# Mutating a minibinder against a Blautia dihydroxyacetone kinase regulator

A leucine sits in a surface loop of the probable dihydroxyacetone kinase regulator from Blautia, a greasy side chain among acidic neighbours. That loop and the helices beside it were the site for a 77-residue minibinder. Every structure and outcome here was computed, and no binding was measured.

Target sequence: MKKRISQTNIQVKQDMYKALLRLMGDKAFSSISVSDITSEANVSRMSFYRNYNAIEDILTEHLVEVVEEYRAKESDTESKTVFYEKKYMLRCFRFFYLHREFIDALITAGMGDLFLAKITEYLIQKWIDVEKGTREENLRISAFAGAIYNMYREWSKGDFLELPEDVATILYDLRKQTG

Starting binder: HHDDDDDDDDERRRRLLRFAAEDAAEAVASGDESPRARARLRRQLRRILSMGSSSSSELFSDLSEEEREAVRELLSE

Predicted structure:
């Protein structure tokens, strides 16, 4: 009997996540039911409702995990450097490529604004370190986050036929022109 | 000196293939990716190989044995 988080429960959540991604390959996100997910994952409907309130929660919980994975790759030295350098842009696009199936699923589900919000939140926390967060600075960071987000969307639509290094270089050069 | 490297199609194509082949090797070894993700990777590989006109033998020389096998397996599907 499953009531709380356990190793079996972790596996059940992973199975439902994988099932959702498979189903999104065949039908619109808005058309996917709880029964679709539980049948595809070979789990009970009770297992779904023990873990989630809505189908969207599967994606939003996974987004938290992906953000934590990115933060875990930071070193103490990297956390003290300027984050507008090309090497950080490269790390960012390599990470998006690694998680492209999930990120594209999130966008396809109509939740691209959450992905953009996480990019924006991360940039604010890492790149406006000590300074007062002026309205102008927040607008500049929001524009830069938008550029990252939209460049990812275009890169994905083009089947990733540019290296992460190429994408990072384009963003870096654009940043220098406007900076 | 904002040069465009598109004129060196073979080098770009070679680098892209190495990048995608690493992905292919991981996908084949894990077996966890969805059919849609597998189809996208196959499409990516096909588009990379259709770039330029140089021989495919040189492109594959930079790949590990595992990467070559994975690319050929995905393309044969």
């Amino acid at each position: 009997m499953k009531k709380r988080i356990s190793q079996t429960n972790i596996q059940v959540k992973q199975d439902m996540y994988k099932a959702l991604l498979r189903l999104m390959g065949d039908k619109a996100f808005s058309s996917i039911s709880v029964s679709d997910i539980t049948s595809e994952a070979n789990v009970s409907r009770m297992s779904f409702y023990r873990n989630y309130n809505a189908i969207e929660d599967i994606l939003t919980e996974h987004l938290v995990e992906v953000v934590e994975e990115y933060r875990a790759k930071e070193s103490d030295t990297e956390s003290k450097t300027v984050f507008y350098e090309k090497k950080y842009m490269l790390r960012c696009f390599r990470f998006f490529y690694l998680h492209r199936e999930f990120i594209d699923a999130l966008i396809t589900a109509g939740m691209g604004d959450l992905f953009l919000a996480k990019i924006t939140e991360y940039l604010i926390q890492k790149w406006i370190d000590v300074e007062k967060g002026t309205r102008e600075e927040n607008l500049r960071i929001s524009a830069f986050a938008g550029a990252i987000y939209n460049m990812y969307r275009e890169w994905s639509k083009g089947d990733f036929l540019e290296l992460p290094e190429d994408v990072a270089t384009i963003l870096y050069d654009l940043r220098k022109q406007t900076g | 000196h904002h040069d465009d490297d598109d004129d060196d199609d073979d080098e770009r194509r070679r680098r892209l293939l190495r990048f995608a082949a690493e992905d292919a090797a991981e996908a084949v070894a894990s077996g966890d990716e969805s059919p849609r993700a597998r189809a996208r990777l196959r499409r990516q590989l096909r588009r990379i190989l259709s770039m330029g006109s140089s021989s495919s033998s040189e492109l594959f020389s930079d790949l590990s044995e595992e990467e070559r096998e994975a690319v050929r397996e995905l393309l044969s599907e």

In the starting model, binder residues L16, R47 and M51 surrounded that leucine, target L161. From the binder's first helix, F19 lay against target Y97, L163 and P164, while D23 engaged target Y97 and R100. The second helix supplied polar contacts through R40, R43 and Q44. Each variant was made from, and compared with, the best binder so far, called the working design.

## Q44->R

Q44->R was predicted to stabilize the complex. The glutamine had hydrogen-bonded to target Y97 and the backbone of F160. Arginine kept those bonds and also lay against target D159 and L161, so its length and positive charge probably suited the acidic loop. Nearby, binder R40 gained a salt bridge to D159 as binder R47 lost its own. This became the working design.

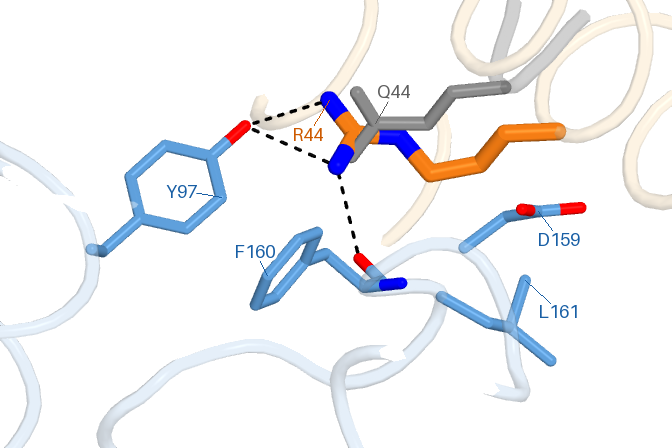
Q44->R, with the old side chain in gray, the new one in orange, and target Y97, D159, F160 and L161 in blue. In every panel, a dashed line is a polar contact in that particular model; only those that persist from model to model count as bonds in the text.

## L16->A + S34->D + R43->K + R44->Q

Computed binding went down sharply with L16->A + S34->D + R43->K + R44->Q, and no reliable bound arrangement emerged. The variant undid the previous gain, shortened a side chain touching target L161 and put an acid near target E101. Any of these could have contributed.

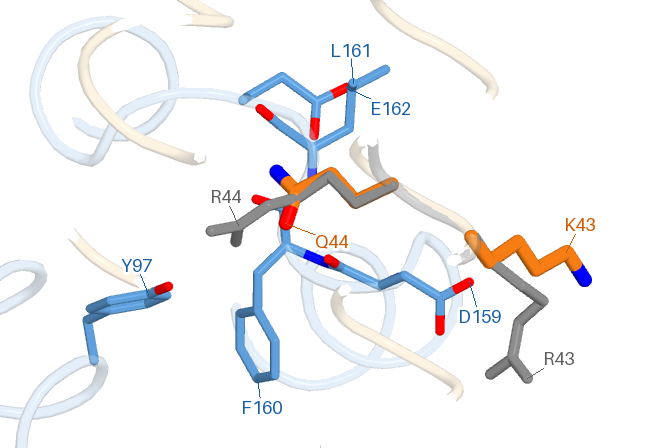
R44->Q and R43->K, laid onto the earlier pose beside target Y97 and D159 through E162.

## R15->L + L16->Y + R43->K + R47->L

The combination R15->L + L16->Y + R43->K + R47->L was predicted to be harmful. The tyrosine spread across target L161, E162 and L163, and binder L47 still touched L161. However, the salt bridges from binder R15 and R43 to target D166 and D159 disappeared, as did binder M51's contact with L161. The added nonpolar surface apparently did not repay those losses.

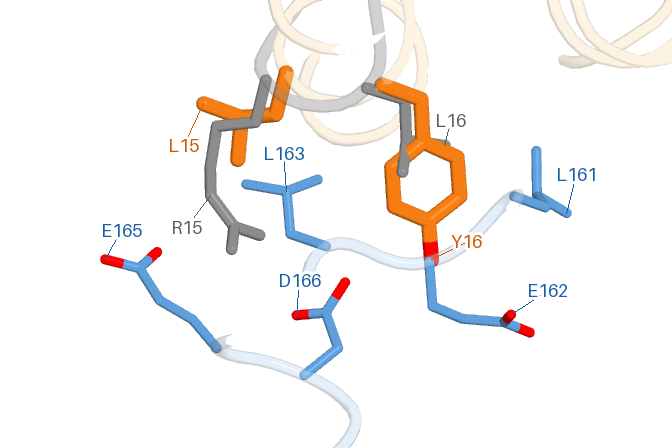
L16->Y and R15->L near target L161, E162, L163 and D166.

## F19->I

F19->I was predicted to destabilize the complex. The phenylalanine had spanned target Y97, E162, L163 and P164, whereas isoleucine reached only Y97. Binder R44 also lost its hydrogen bond to the target backbone. A short, branched side chain seemed unable to link the target's helix and loop as the broad ring had.

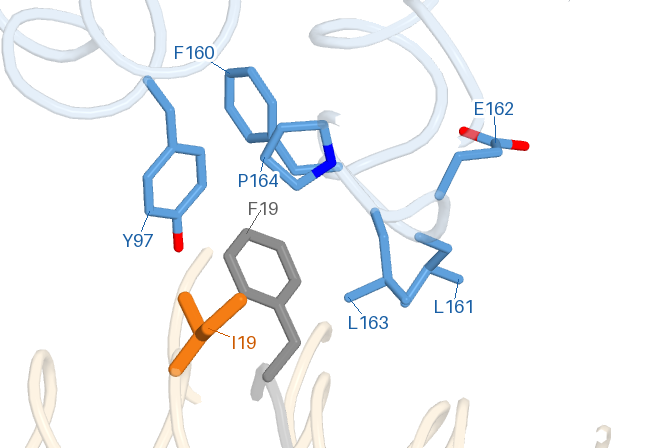
F19->I beside target Y97, E162, L163 and P164.

## R44->L

With R44->L, computed binding fell steeply, and the binder could not be placed with confidence. A leucine side chain cannot donate the hydrogen bonds that arginine made to target Y97 and the F160 backbone. Since glutamine had also made them, the missing polar tip was a likelier cause than the missing charge alone.

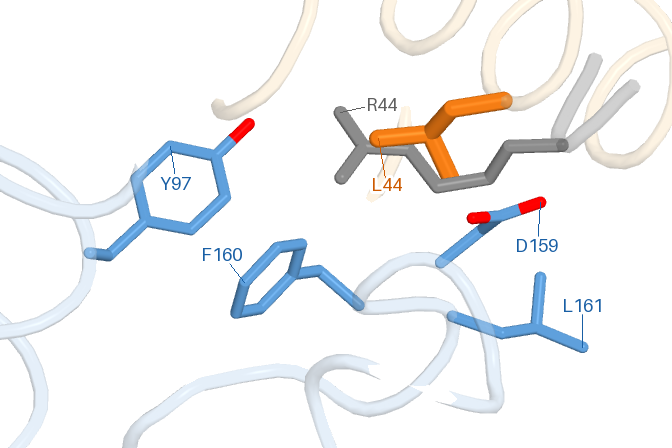
R44->L with target Y97, D159, F160 and L161.

## L16->W

L16->W was predicted to be harmless but brought no clear gain. Leucine had touched only target L161, while tryptophan also covered E162 and L163 and hydrogen-bonded to D166. The contacts did not explain why this wider footprint made so little difference, and the mutation was not kept.

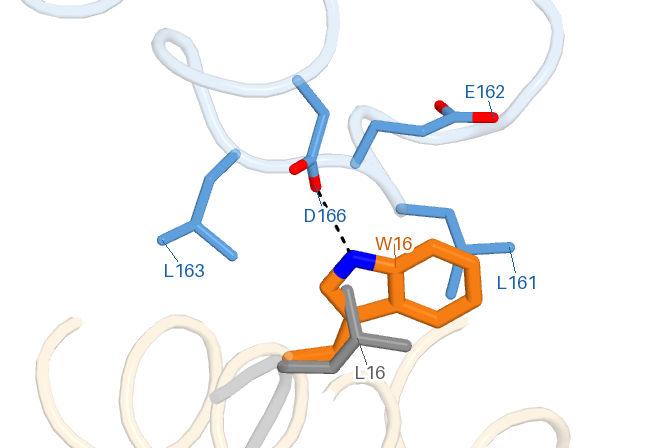
L16->W against target L161, E162, L163 and D166.

## R15->L + L16->T + R36->Y + R43->D

Together, R15->L + L16->T + R36->Y + R43->D were predicted to be very harmful, leaving no dependable model of the complex. Binder R15 and R43 had paired with target D166 and D159, and an aspartate at position 43 may have turned attraction into repulsion. That mutation was not tested alone.

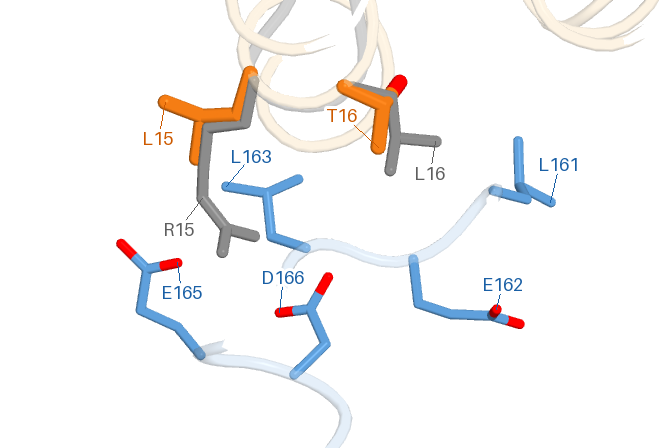
L16->T and R15->L, overlaid on the earlier pose near target L161, L163 and D166.

## R47->G

R47->G was predicted to destabilize the complex greatly. The arginine had rested against target L161, a reminder that its long stem can serve as a nonpolar surface. Glycine made no steady contact, and binder L16 shifted from target L161 to E162. Uncovering L161 probably hurt, and glycine may also have loosened the second helix.

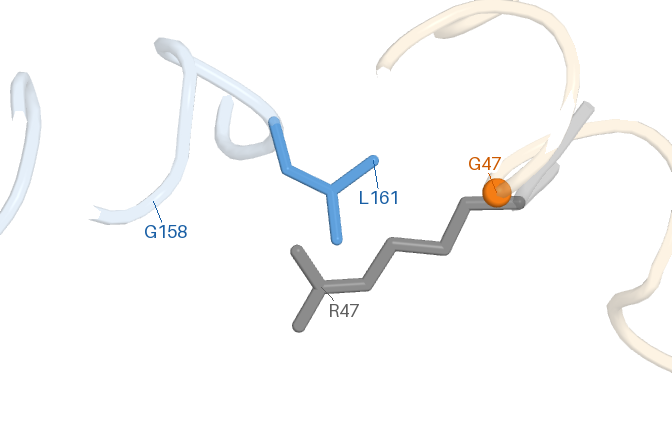
R47->G near target G158 and L161.

## F19->I + D32->E + R36->T + R40->M

Computed binding went down for F19->I + D32->E + R36->T + R40->M. Isoleucine again reached only target Y97. Binder R40 had formed salt bridges with target D104 and D159 and hydrogen bonds with S156, but methionine merely grazed D104. A new salt bridge from binder E32 to target K18 did not rescue the variant. Because F19->I was unfavorable alone, the cost of losing R40 remained uncertain.

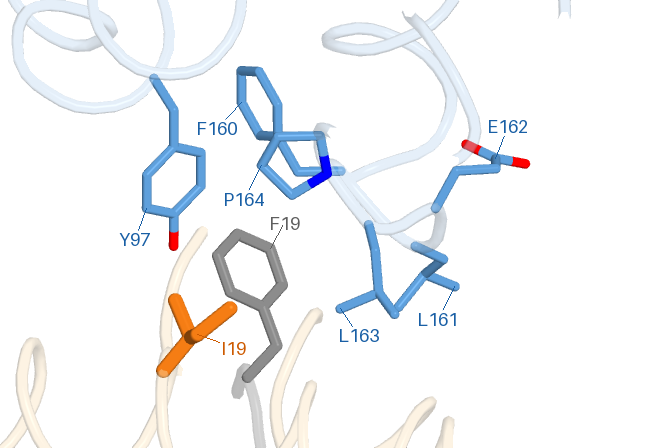
F19->I in this combination, with target Y97 and F160 through P164.

## R44->K

R44->K left computed binding about level. Lysine preserved the hydrogen bonds to target Y97 and the F160 backbone and lay along F160 and L161. This supported the idea that the position suited a long, positive hydrogen-bond donor. The working design retained arginine.

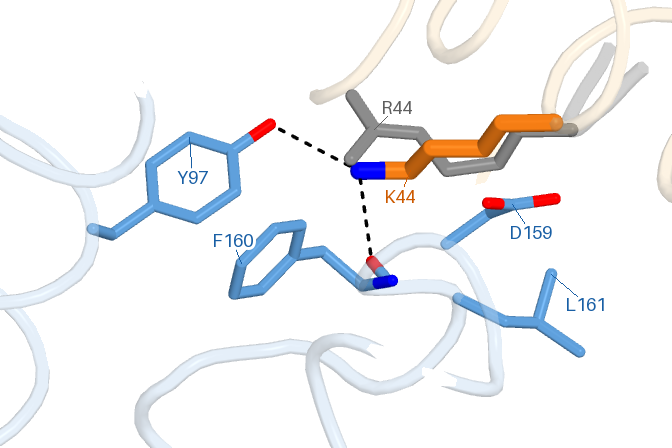
R44->K among target Y97, D159, F160 and L161.

## M51->R

The prediction for M51->R was harmful. Methionine, on the second helix, had leaned on target L161, and arginine found no steady partner. A flexible nonpolar side chain was apparently the better match for this side of the leucine.

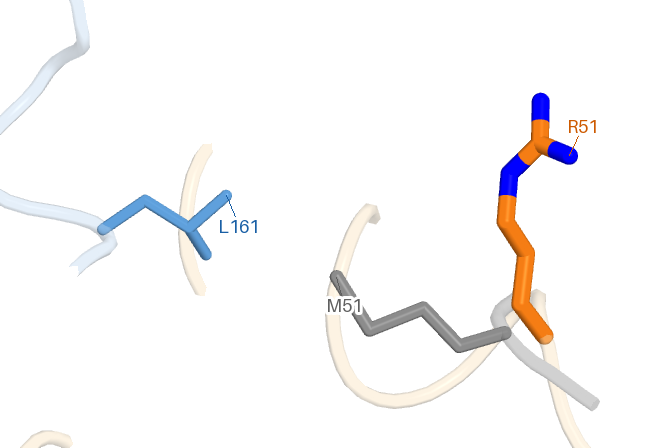
M51->R beside target L161.

## R13->Q

R13->Q was predicted to be neutral and was not carried forward. Neither side chain at this first-helix position made steady contact with the target, consistent with the lack of effect.

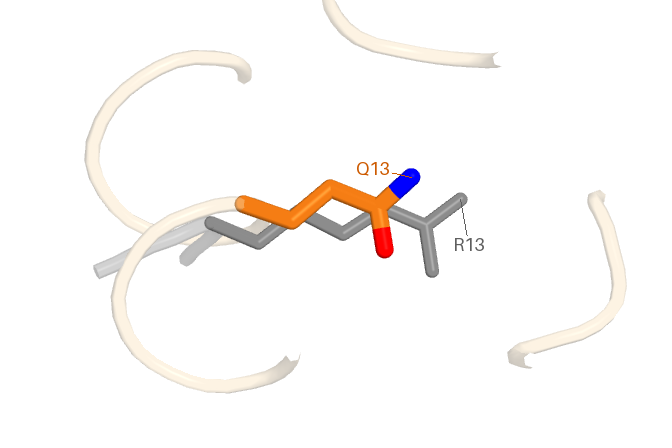
R13->Q, with no target residue close enough to draw.

## R15->Q + L16->Y + D23->E + R43->Y

R15->Q + L16->Y + D23->E + R43->Y sent computed binding far down, and the binder's placement became uncertain. The variant removed the arginines paired with target D166 and D159. It also lengthened binder D23, possibly disturbing its hydrogen bond to target Y97 and salt bridge to R100. The individual effects could not be separated.

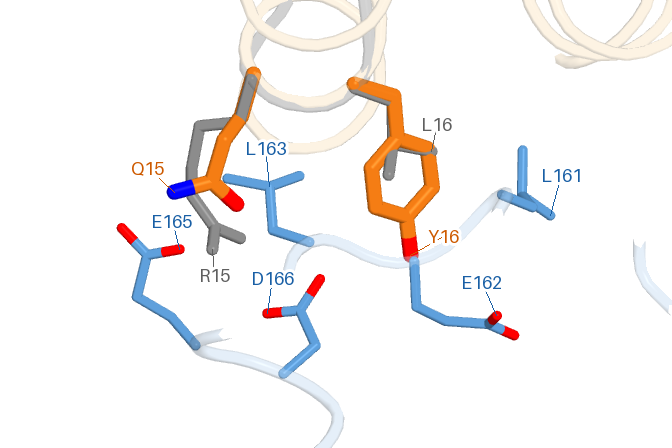
L16->Y and R15->Q, superimposed on the earlier pose near target L161, L163 and D166.

## L16->R

L16->R was predicted to be helpful. Arginine extended the contact from target L161 to E162 and L163. Binder R44 gained a hydrogen bond to the backbone of target D159, although binder R15 lost its salt bridge. Tryptophan had covered similar ground without benefit, so positive charge near the acidic loop may have made the difference. The mutation joined the working design.

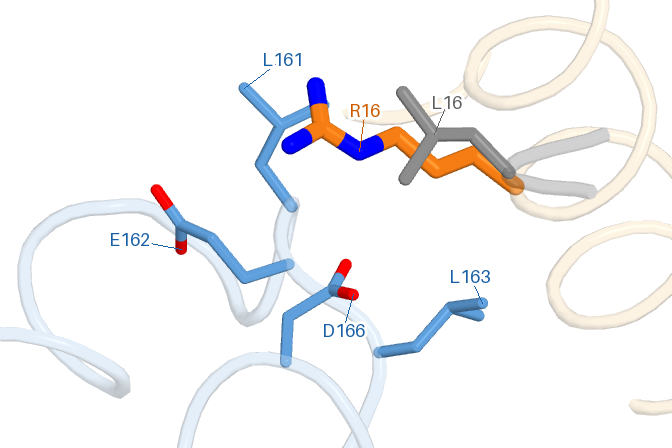
L16->R alongside target L161, E162, L163 and D166.

## D3->H + R13->L + L45->I + E67->Q

Computed binding went up with D3->H + R13->L + L45->I + E67->Q. None of these positions, spread over the first, second and fourth helices, touched the target steadily before or after, so their contacts did not explain the gain. All four mutations were carried forward.

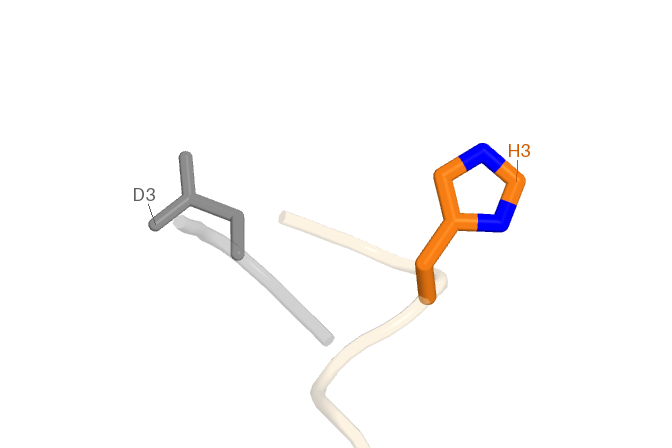
D3->H, with the old binder laid onto the new pose and no target residue near enough to draw.

## E33->A

E33->A was predicted to be harmless. It removed a binder loop acid that lay close to target E101, but any repulsion between them was apparently minor. With no clear gain, the working design kept E33.

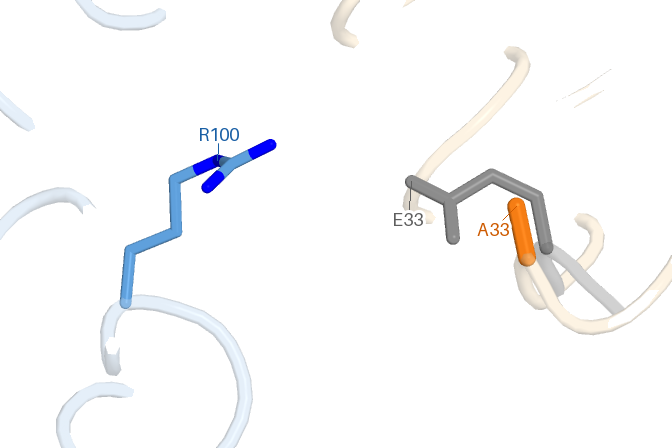
E33->A with target R100.

## A70->G

Computed binding hardly moved with A70->G. This fourth-helix position made no steady target contact with either residue, and the alanine stayed.

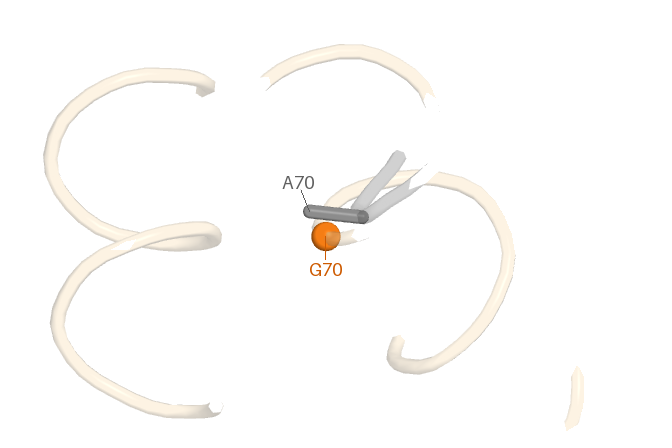
A70->G, with no target residue within drawing range.

## R15->K + R16->Q + R40->Y + R44->A

R15->K + R16->Q + R40->Y + R44->A was predicted to destabilize the complex severely, and no trustworthy pose remained. In the working design, R16 by then paired with target D166, R40 with target D104 and D159, and R44 bonded to target Y97 and the loop backbone. Losing the donor at position 44 echoed R44->L, though the other mutations may have added to the damage.

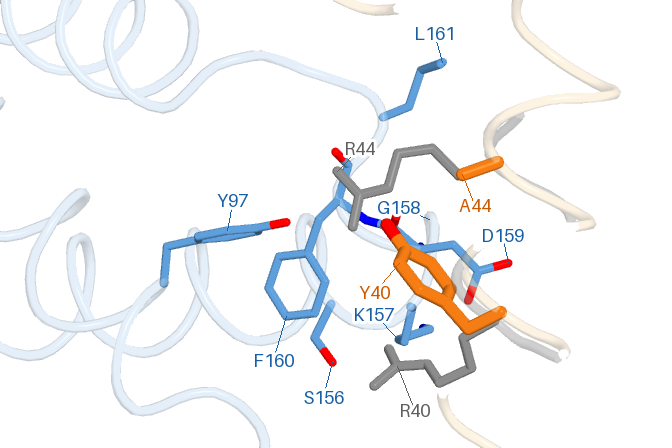
R40->Y and R44->A, laid onto the earlier pose by target Y97 and S156 through L161.

## The best design

The best design carried D3->H + R13->L + L16->R + Q44->R + L45->I + E67->Q. Its predicted binding was far better than that of the starting binder, and its interface was modelled with confidence.

Final sequence: HHHDDDDDDDERLRRRLRFAAEDAAEAVASGDESPRARARLRRRIRRILSMGSSSSSELFSDLSEEQREAVRELLSE

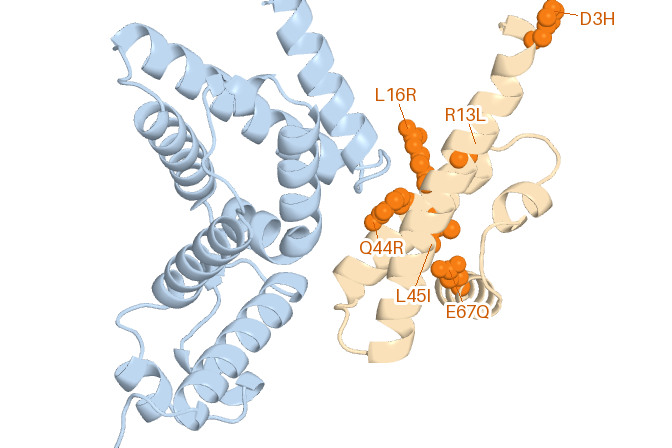
The whole final complex, with the target in pale blue, the binder in pale orange and the mutated side chains as orange spheres.

## What this target wants

The predictions favored a binder that enclosed target L161 and offered positive charge to the acids around it. Binder position 44 did best with a long hydrogen-bond donor, arginine or lysine, reaching target Y97 and the loop backbone. Around L161, the preferred binder residues were arginine at 16, a substantial side chain such as arginine at 47, and nonpolar methionine at 51. An aromatic ring at 19 linked target Y97 to L163 and P164.

Binder D23, R40 and R43 supplied salt bridges to target R100, D104 and D159, though none was mutated alone. The predictions argued against a nonpolar residue at 44, glycine at 47, isoleucine at 19, arginine at 51, and replacing several interface arginines at once.